# Fitting a nanobody to the toxin RelE

This site on RelE, an addiction module toxin from Gammaproteobacteria, mixed nonpolar helical surface with charged side chains and a polar loop. A binder had to cover the greasy parts without burying a charge or hydrogen-bonding group that lacked a partner. All structures and outcomes here come from a structural model and, though plausible, have not been checked by experiment.

Target sequence: MRVFITDDFAKFMSKTLLSNADIMQVAAEVNSGLFDADLGGVLKKRIGAKGISKRDANRSIIALKRDDRIYFIDGWRKADVSKTGKEIPDKLLDAYRLVGRSLLAANEQQIQKDIQAGLLIEVGSER

Starting nanobody: QVQLVESGGGLVQAGGSLRLSCAASGYTDSIFLMGWYRQAPGKERELVAGIFRSSGTTYYADSVKGRFTISRDNAKNTVYLQMNSLKPEDTAVYYCAAFDRRGGFYEYWGQGTQVTVSS

Modelled complex:
């Protein structure tokens, strides 16, 4: 199982005190089919928080899966989406699907270029 | 709140090029994704291209891949859409959009700019 995060997701992890170990556990769950919704090829999953109140504890993430590759591309706290209406607006979901198709179609050469450019980070690699 | 102002639309012959601009102003710090959408008469608004603000990762609809390039100038808070090899089916109103995570999933839209591609 290989796990990748976007730079934007890494900022979400930092803001919400999610560790690489936390994300590797979430990736194992996604890889085994444990997620809350399949939104046309993009997977939404709720995750628990540690050391935070229950009202701010719930987080949601957007994951992509193909074979043994798991990508995390975005995340948010439930408290940050308290407005009425859809949690994910339709036009944002379109963008996630487009991002998903692009990332999942990439070959290893393109993945390494994205890593060198700082657009992707492989989690659980030796450092 | 965020304001988006598009420019650069117009009439062009098939095979030609246009460059669209979208200037963002206001409280832009929490914008994580900007993009271009288009709406042809009688059709729903569709995503054309997107760019993540921090990483600069770009994504394209299959119908424009290889012909359109989205880019960004961080100093000007501006995104661009370079449209090459234009086809009559690219005729639409093009909208800039920005997505903000602060306090919920806010979406902001520009006024739209008309692109007309004649055969």
């Amino acid at each position: 199982m290989r796990v990748f995060i976007t730079d934007d997701f890494a900022k979400f992890m930092s803001k919400t005190l999610l560790s690489n170990a936390d994300i590797m556990q979430v990736a194992a769950e996604v890889n085994s089919g444990l997620f809350d919704a399949d939104l046309g090829g993009v997977l939404k999953k709720r995750i628990g928080a540690k050391g935070i109140s229950k009202r701010d504890a719930n987080r949601s993430i957007i994951a992509l899966k193909r074979d043994d590759r798991i990508y995390f591309i975005d995340g948010w706290r439930k408290a940050d989406v308290s407005k009425t209406g859809k949690e994910i607006p339709d036009k944002l979901l379109d963008a996630y699907r487009l991002v998903g198709r692009s990332l999942l179609a990439a070959n290893e050469q393109q993945i390494q270029k994205d890593i060198q450019a700082g657009l992707l980070i492989e989690v659980g690699s030796e450092r | 709140q965020v304001q988006l102002v598009e420019s650069g639309g117009g009439l062009v012959q098939a095979g030609g090029s246009l460059r669209l601009s979208c200037a963002a102003s206001g409280y832009t710090d929490s914008i994580f994704l900007m993009g271009w959408y288009r709406q042809a008469p009688g059709k729903e608004r569709e995503l054309v291209a997107g760019i993540f603000r921090s990483s600069g990762t770009t994504y394209y609809a299959d119908s424009v891949k290889g012909r359109f390039t989205i880019s960004r100038d961080n100093a000007k808070n501006t995104v661009y859409l370079q449209m090459n090899s234009l086809k009559p089916e690219d005729t639409a109103v093009y909208y800039c959009a920005a997505f903000d995570r602060r306090g919920g999933f806010y979406e902001y839209w520009g006024q739209g700019t008309q692109v007309t591609v004649s055969s």

Residues are numbered sequentially along each chain, without an antibody numbering scheme. Every mutation was in the nanobody, and each step was built on and compared with the best design so far.

## Step 1: F32D + Y106W

With F32D + Y106W, predicted binding was weaker. F32 in CDR1 had rested against target L92, whereas Y106 in CDR3 had no consistent contact. The variant could not be placed reliably on the target. A carboxylate is a poor neighbor for leucine, but the tryptophan may also have contributed.

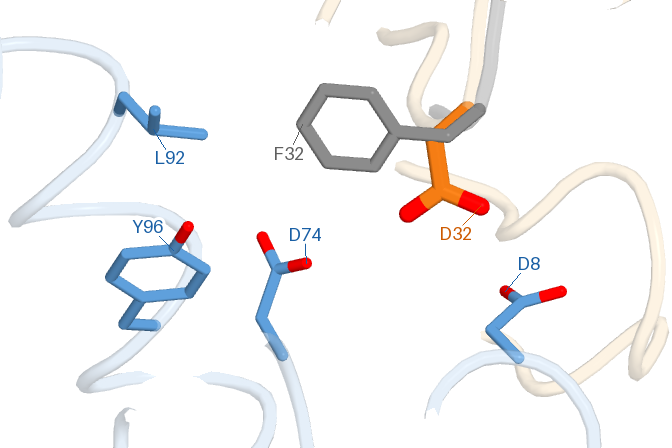
F32D near target D8, D74, L92 and Y96, with the old side chain gray, the new one orange and target residues blue. Each close-up shows one of several predicted models, with close polar atoms joined by dashes; the description keeps to bonds found in a majority of the models.

## Step 2: F105N

F105N alone weakened predicted binding. The CDR3 phenylalanine had lain against target W76, V81, E87, P89 and L92, and with asparagine the model found no convincing arrangement. A small polar amide probably could not cover this largely nonpolar patch.

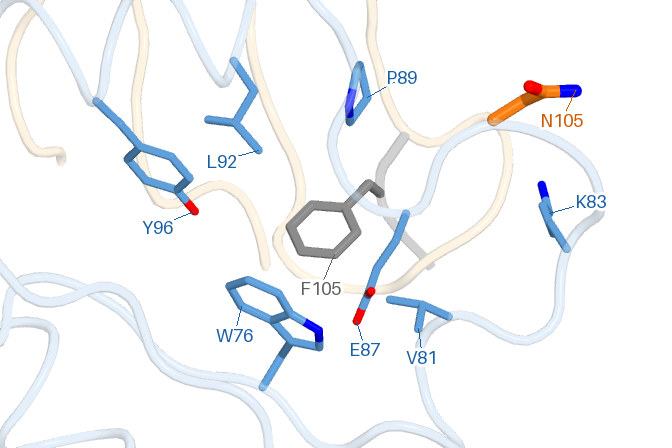
F105N laid onto the earlier design's pose, near target W76, V81, E87, P89 and L92.

## Step 3: F32I

Predicted binding was essentially unchanged by F32I. Isoleucine still met target L92, suggesting that an aromatic ring was dispensable here. Elsewhere, binder T57 and Y59 gained packing on target V99 and A95, respectively, while framework Y37 and R45 lost their hydrogen bonds to target K91 and framework L47 left A95. The starting design was kept.

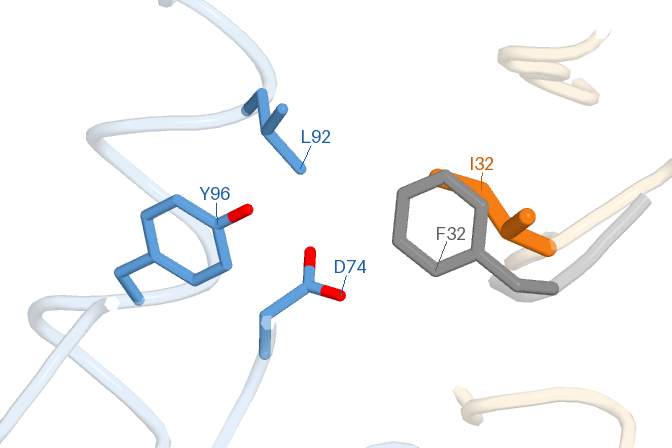
F32I beside target D74, L92 and Y96.

## Step 4: F52I + G56R

The CDR2 pair F52I + G56R gave weaker predicted binding. F52 had packed against target D8 and V99, and G56 had only grazed target L119. The variant's position was uncertain. Losing the broad ring or crowding the loop with arginine could each have been responsible.

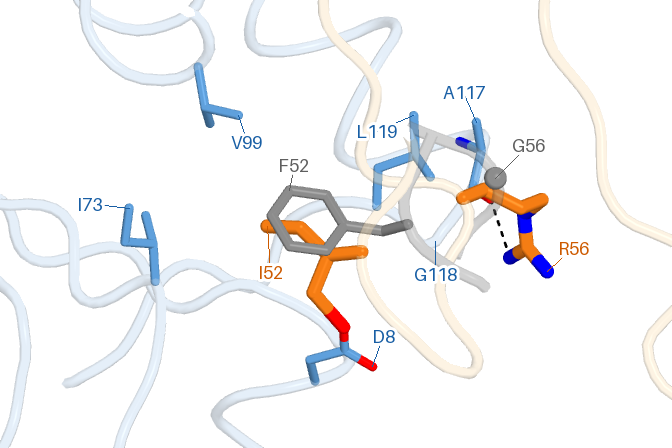
F52I + G56R, with target D8, I73, V99 and L119 nearby.

## Step 5: S55L + R101Y

S55L + R101Y lowered predicted binding. S55 in CDR2 had sat against target D7, while R101 in CDR3 formed a salt bridge with target D74 and lay on W76. No dependable pose emerged. Tyrosine cannot replace that charge pairing, and leucine suits an acidic neighbor poorly, so either change was suspect.

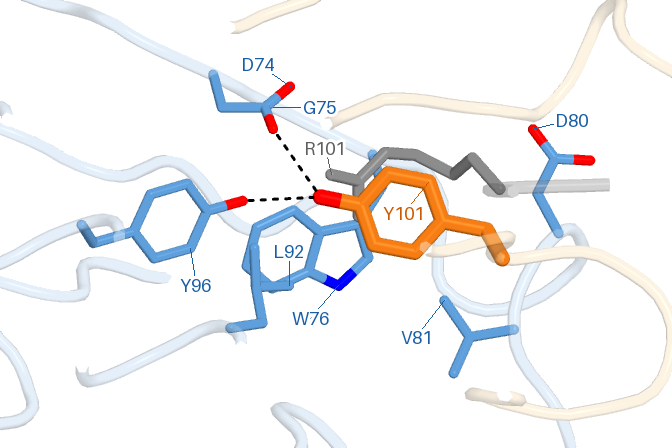
R101Y among target D74, W76, D80, V81 and Y96.

## Step 6: F105Y + Y106P

Binding was predicted to be weaker with F105Y + Y106P, and the complex became ill defined. Tyrosine added a hydroxyl to the ring that had covered the patch around target W76 and P89. Proline replaced a residue with no regular contact, but it may have distorted the CDR3 backbone.

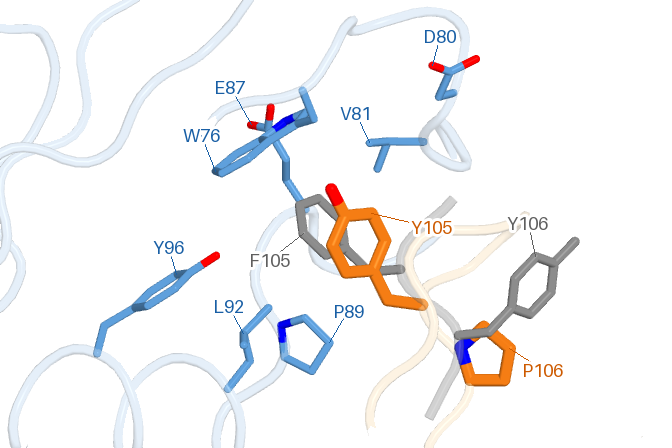
F105Y + Y106P near target W76, V81, P89 and L92.

## Step 7: D100V + F105L

D100V + F105L made predicted binding stronger and became the best design so far. Position 100 in CDR3 had no lasting target contact before or after. Leucine 105 kept only P89 among the phenylalanine's packing partners, and its backbone took over from binder G104 in hydrogen bonding to the backbone of target D80.

Less side-chain packing thus accompanied a better result. The loop may have settled more comfortably, although neither mutation was tested alone.

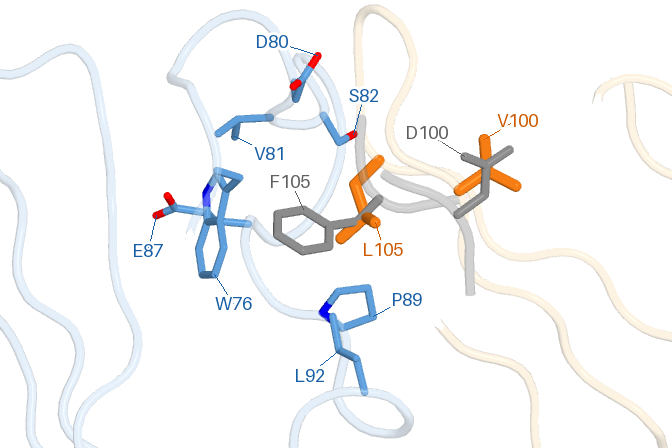
F105L + D100V, with target W76, D80, V81, P89 and L92.

## Step 8: S55H + F99A

Predicted binding was much weaker after S55H + F99A. By now S55 lay against target D7 and hydrogen bonded to D8 through both side chain and backbone, while F99 in CDR3 covered target K91 and L92. The model could not settle on a pose. Histidine may have been too bulky for the serine's niche, and alanine removed most of a nonpolar contact surface.

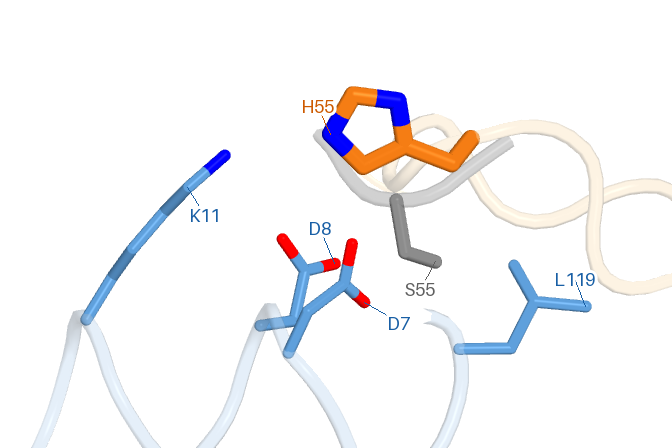
S55H beside target D7, D8, K11 and L119.

## Step 9: G103P + L105E

G103P + L105E led to weaker predicted binding. In CDR3, G103 had made a backbone hydrogen bond to target D80, but proline, which lacks an amide hydrogen, merely brushed target A79 and D80. Glutamate lost the leucine's contacts with target D80 and P89. Binder R102 and Y106 picked up those respective partners, apparently without making up the difference.

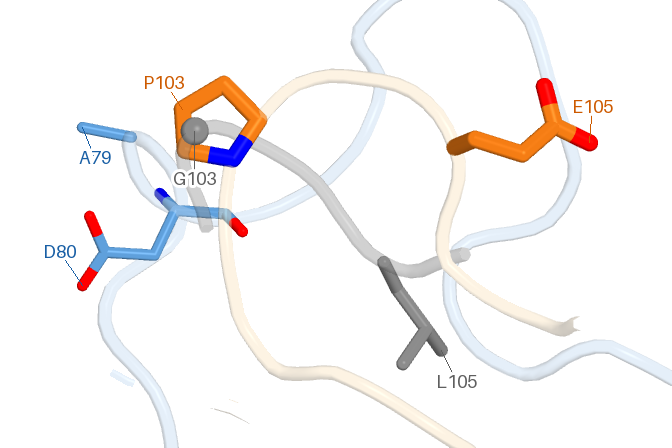
L105E + G103P near target A79 and D80, with the old binder laid onto the new pose.

## Step 10: T57A

T57A gave much stronger predicted binding and was carried forward. Both threonine and alanine at this CDR2 position only skimmed target L119, so local contacts did not explain the gain.

The visible changes were in CDR3. R101 gained packing on target V81, and G103 formed backbone-to-backbone hydrogen bonds with target D80 and S82, while L105 gave up its bond to D80. Trimming the threonine may have let the whole nanobody seat differently.

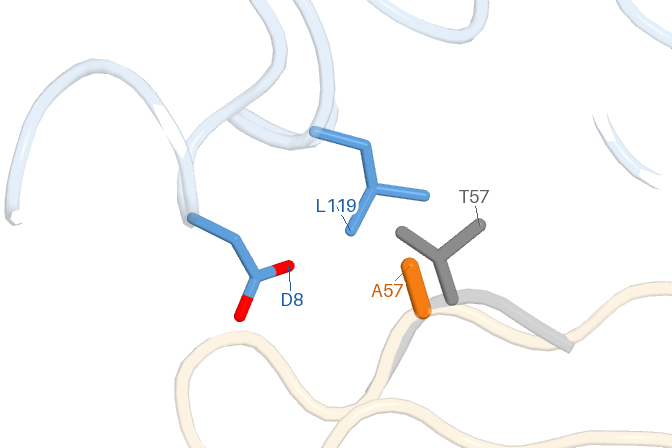
T57A near target D8 and L119.

## Step 11: F32R + R101N

With F32R + R101N, predicted binding fell sharply, and no trustworthy pose remained. R101 had paired with target D74, packed on W76 and V81, and hydrogen bonded to Y96. Asparagine has neither its reach nor its charge. Arginine at position 32 also put a charge where phenylalanine had met target L92, so the blame could not be divided.

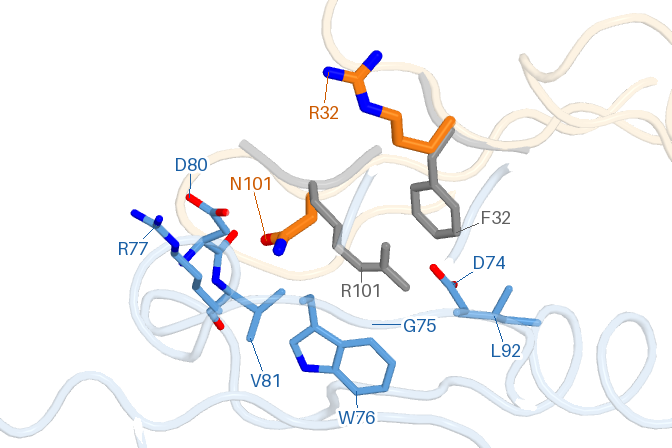
R101N + F32R laid onto the earlier design's pose, near target D74, W76, V81 and L92.

## Step 12: T28V + E107D

T28V + E107D made predicted binding far weaker. T28 in CDR1 had no persistent contact, E107 in CDR3 had leaned on target P89, and the variant's placement was unresolved. The shorter aspartate might have lost that contact, but this hardly explained so large an effect.

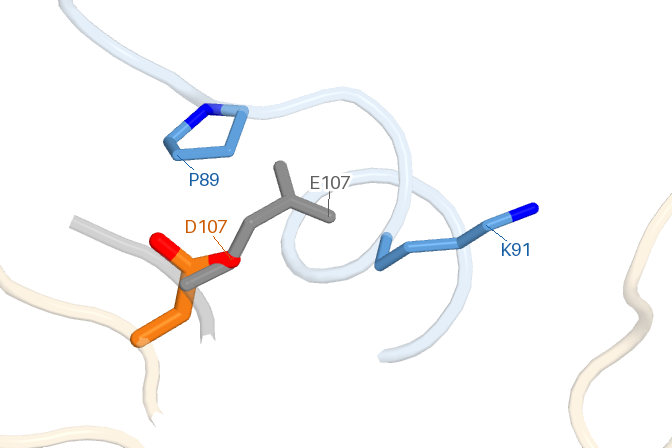
E107D beside target P89 and K91.

## Step 13: R53I + T58A

Predicted binding grew stronger with R53I + T58A, which became the best design so far. Neither CDR2 position engaged the target consistently before or after, and binder S54 even lost a backbone hydrogen bond to target D8. The contacts left the gain unexplained, though an effect on loop shape was possible.

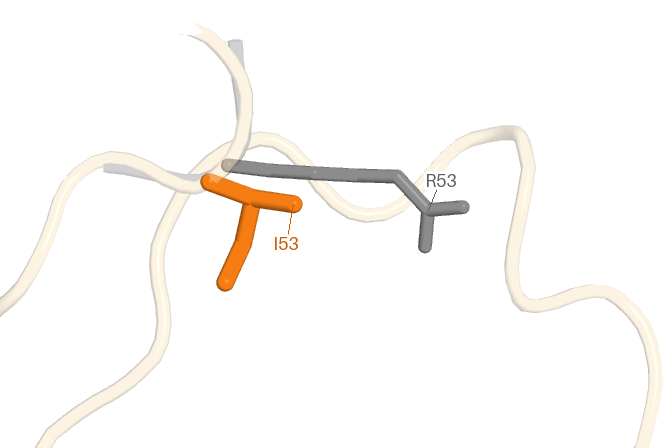
R53I, with no target residue close enough to be drawn.

## Step 14: G104Y

G104Y weakened predicted binding. Tyrosine preserved the glycine's backbone bond to target D80 and added packing against target K83, T84 and G85. However, binder L105 lost its backbone hydrogen bond to T84, and binder Y106 lost its packing there. The ring probably displaced its neighbors from the target loop.

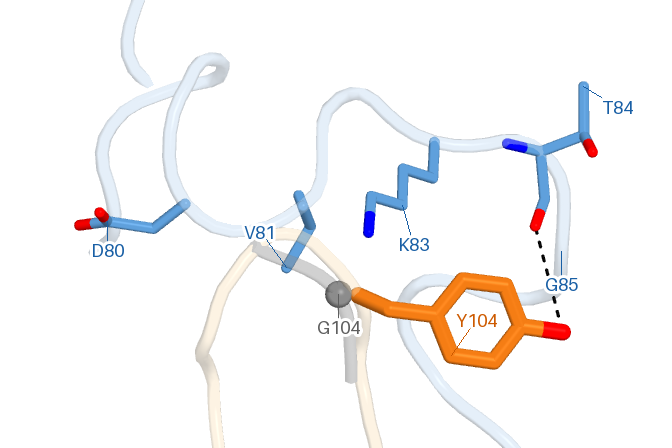
G104Y against target D80, K83, T84 and G85.

## Step 15: G104L

For G104L, predicted binding was far weaker. Leucine touched target T84 but lost the backbone bond to D80. Binder G103 also lost its backbone bonds to target S82 and K83, as did L105 to T84. Together with the tyrosine result, this suggested that glycine's small size or flexibility let the two backbones pair closely.

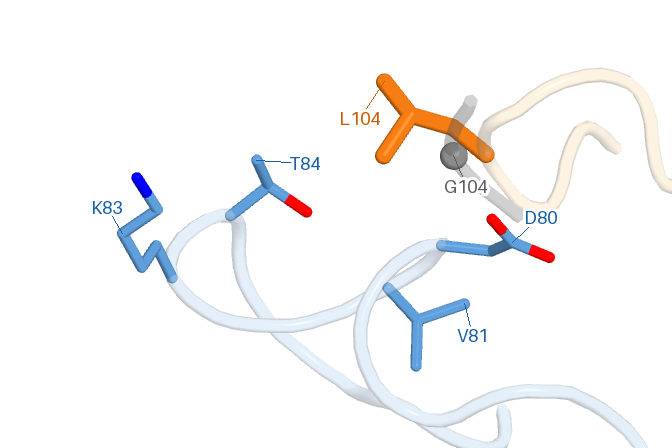
G104L near target D80, V81, K83 and T84.

## Step 16: F52I + L105I

F52I + L105I caused a large drop in predicted binding. Isoleucine 52 kept target D8 but no longer reached V99. Isoleucine 105 retained target P89 and gained L92, but lost E87 and the backbone bond to T84.

Binder S54 traded its hydrogen bonds to target K11 for one to D8, and binder S55 lost its backbone bond to D8. New packing of binder L33 on target A95 evidently did not compensate. Both loops shifted their contacts, and neither mutation could be singled out.

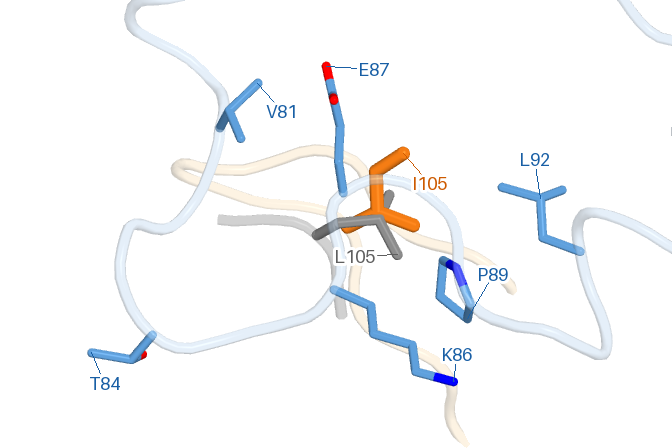
L105I among target V81, T84, E87, P89 and L92.

## The final design and what the target wants

The best design overall came from step 13 and carried R53I + T57A + T58A + D100V + F105L. Its modelled interface was confident, and its predicted binding was much stronger than at the start.

Final nanobody: QVQLVESGGGLVQAGGSLRLSCAASGYTDSIFLMGWYRQAPGKERELVAGIFISSGAAYYADSVKGRFTISRDNAKNTVYLQMNSLKPEDTAVYYCAAFVRRGGLYEYWGQGTQVTVSS

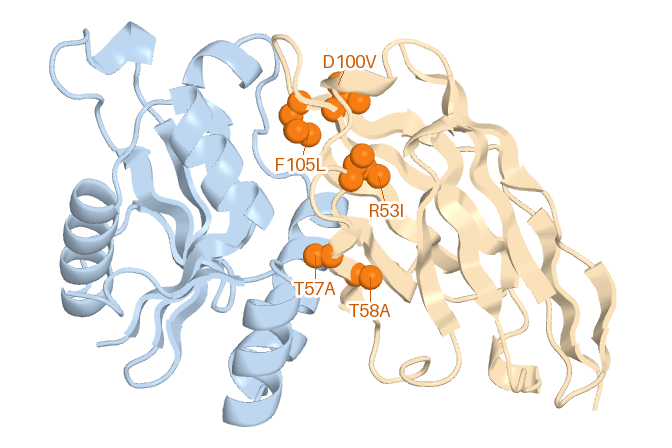
The final complex, with the target pale blue, the binder pale orange and side chains that differ from the start as orange spheres.

The predictions favored nonpolar cover for the target's helical face. Binder F32 and F99 met target L92, with isoleucine also tolerated at 32, while binder F52, Y59 and L47 covered the stretch from target A95 to L103. Framework Y37, R45 and W109 gathered around target K91. At the polar spots, the favored design kept small serines at 54 and 55 for target K11 and D8, and a long, positive R101 for target D74.

Along target D80 to T84, the predictions favored backbone pairing through binder G103, G104 and L105, with the leucine side chain on target P89. Alanine was preferred to threonine at 57, despite scarcely reaching the target. The clearest things to avoid were bulk at 104 and a small polar residue at 105. Charge at 32 and replacement of F52, S55, F99 or R101 also looked unfavorable, although each was tested only alongside another mutation.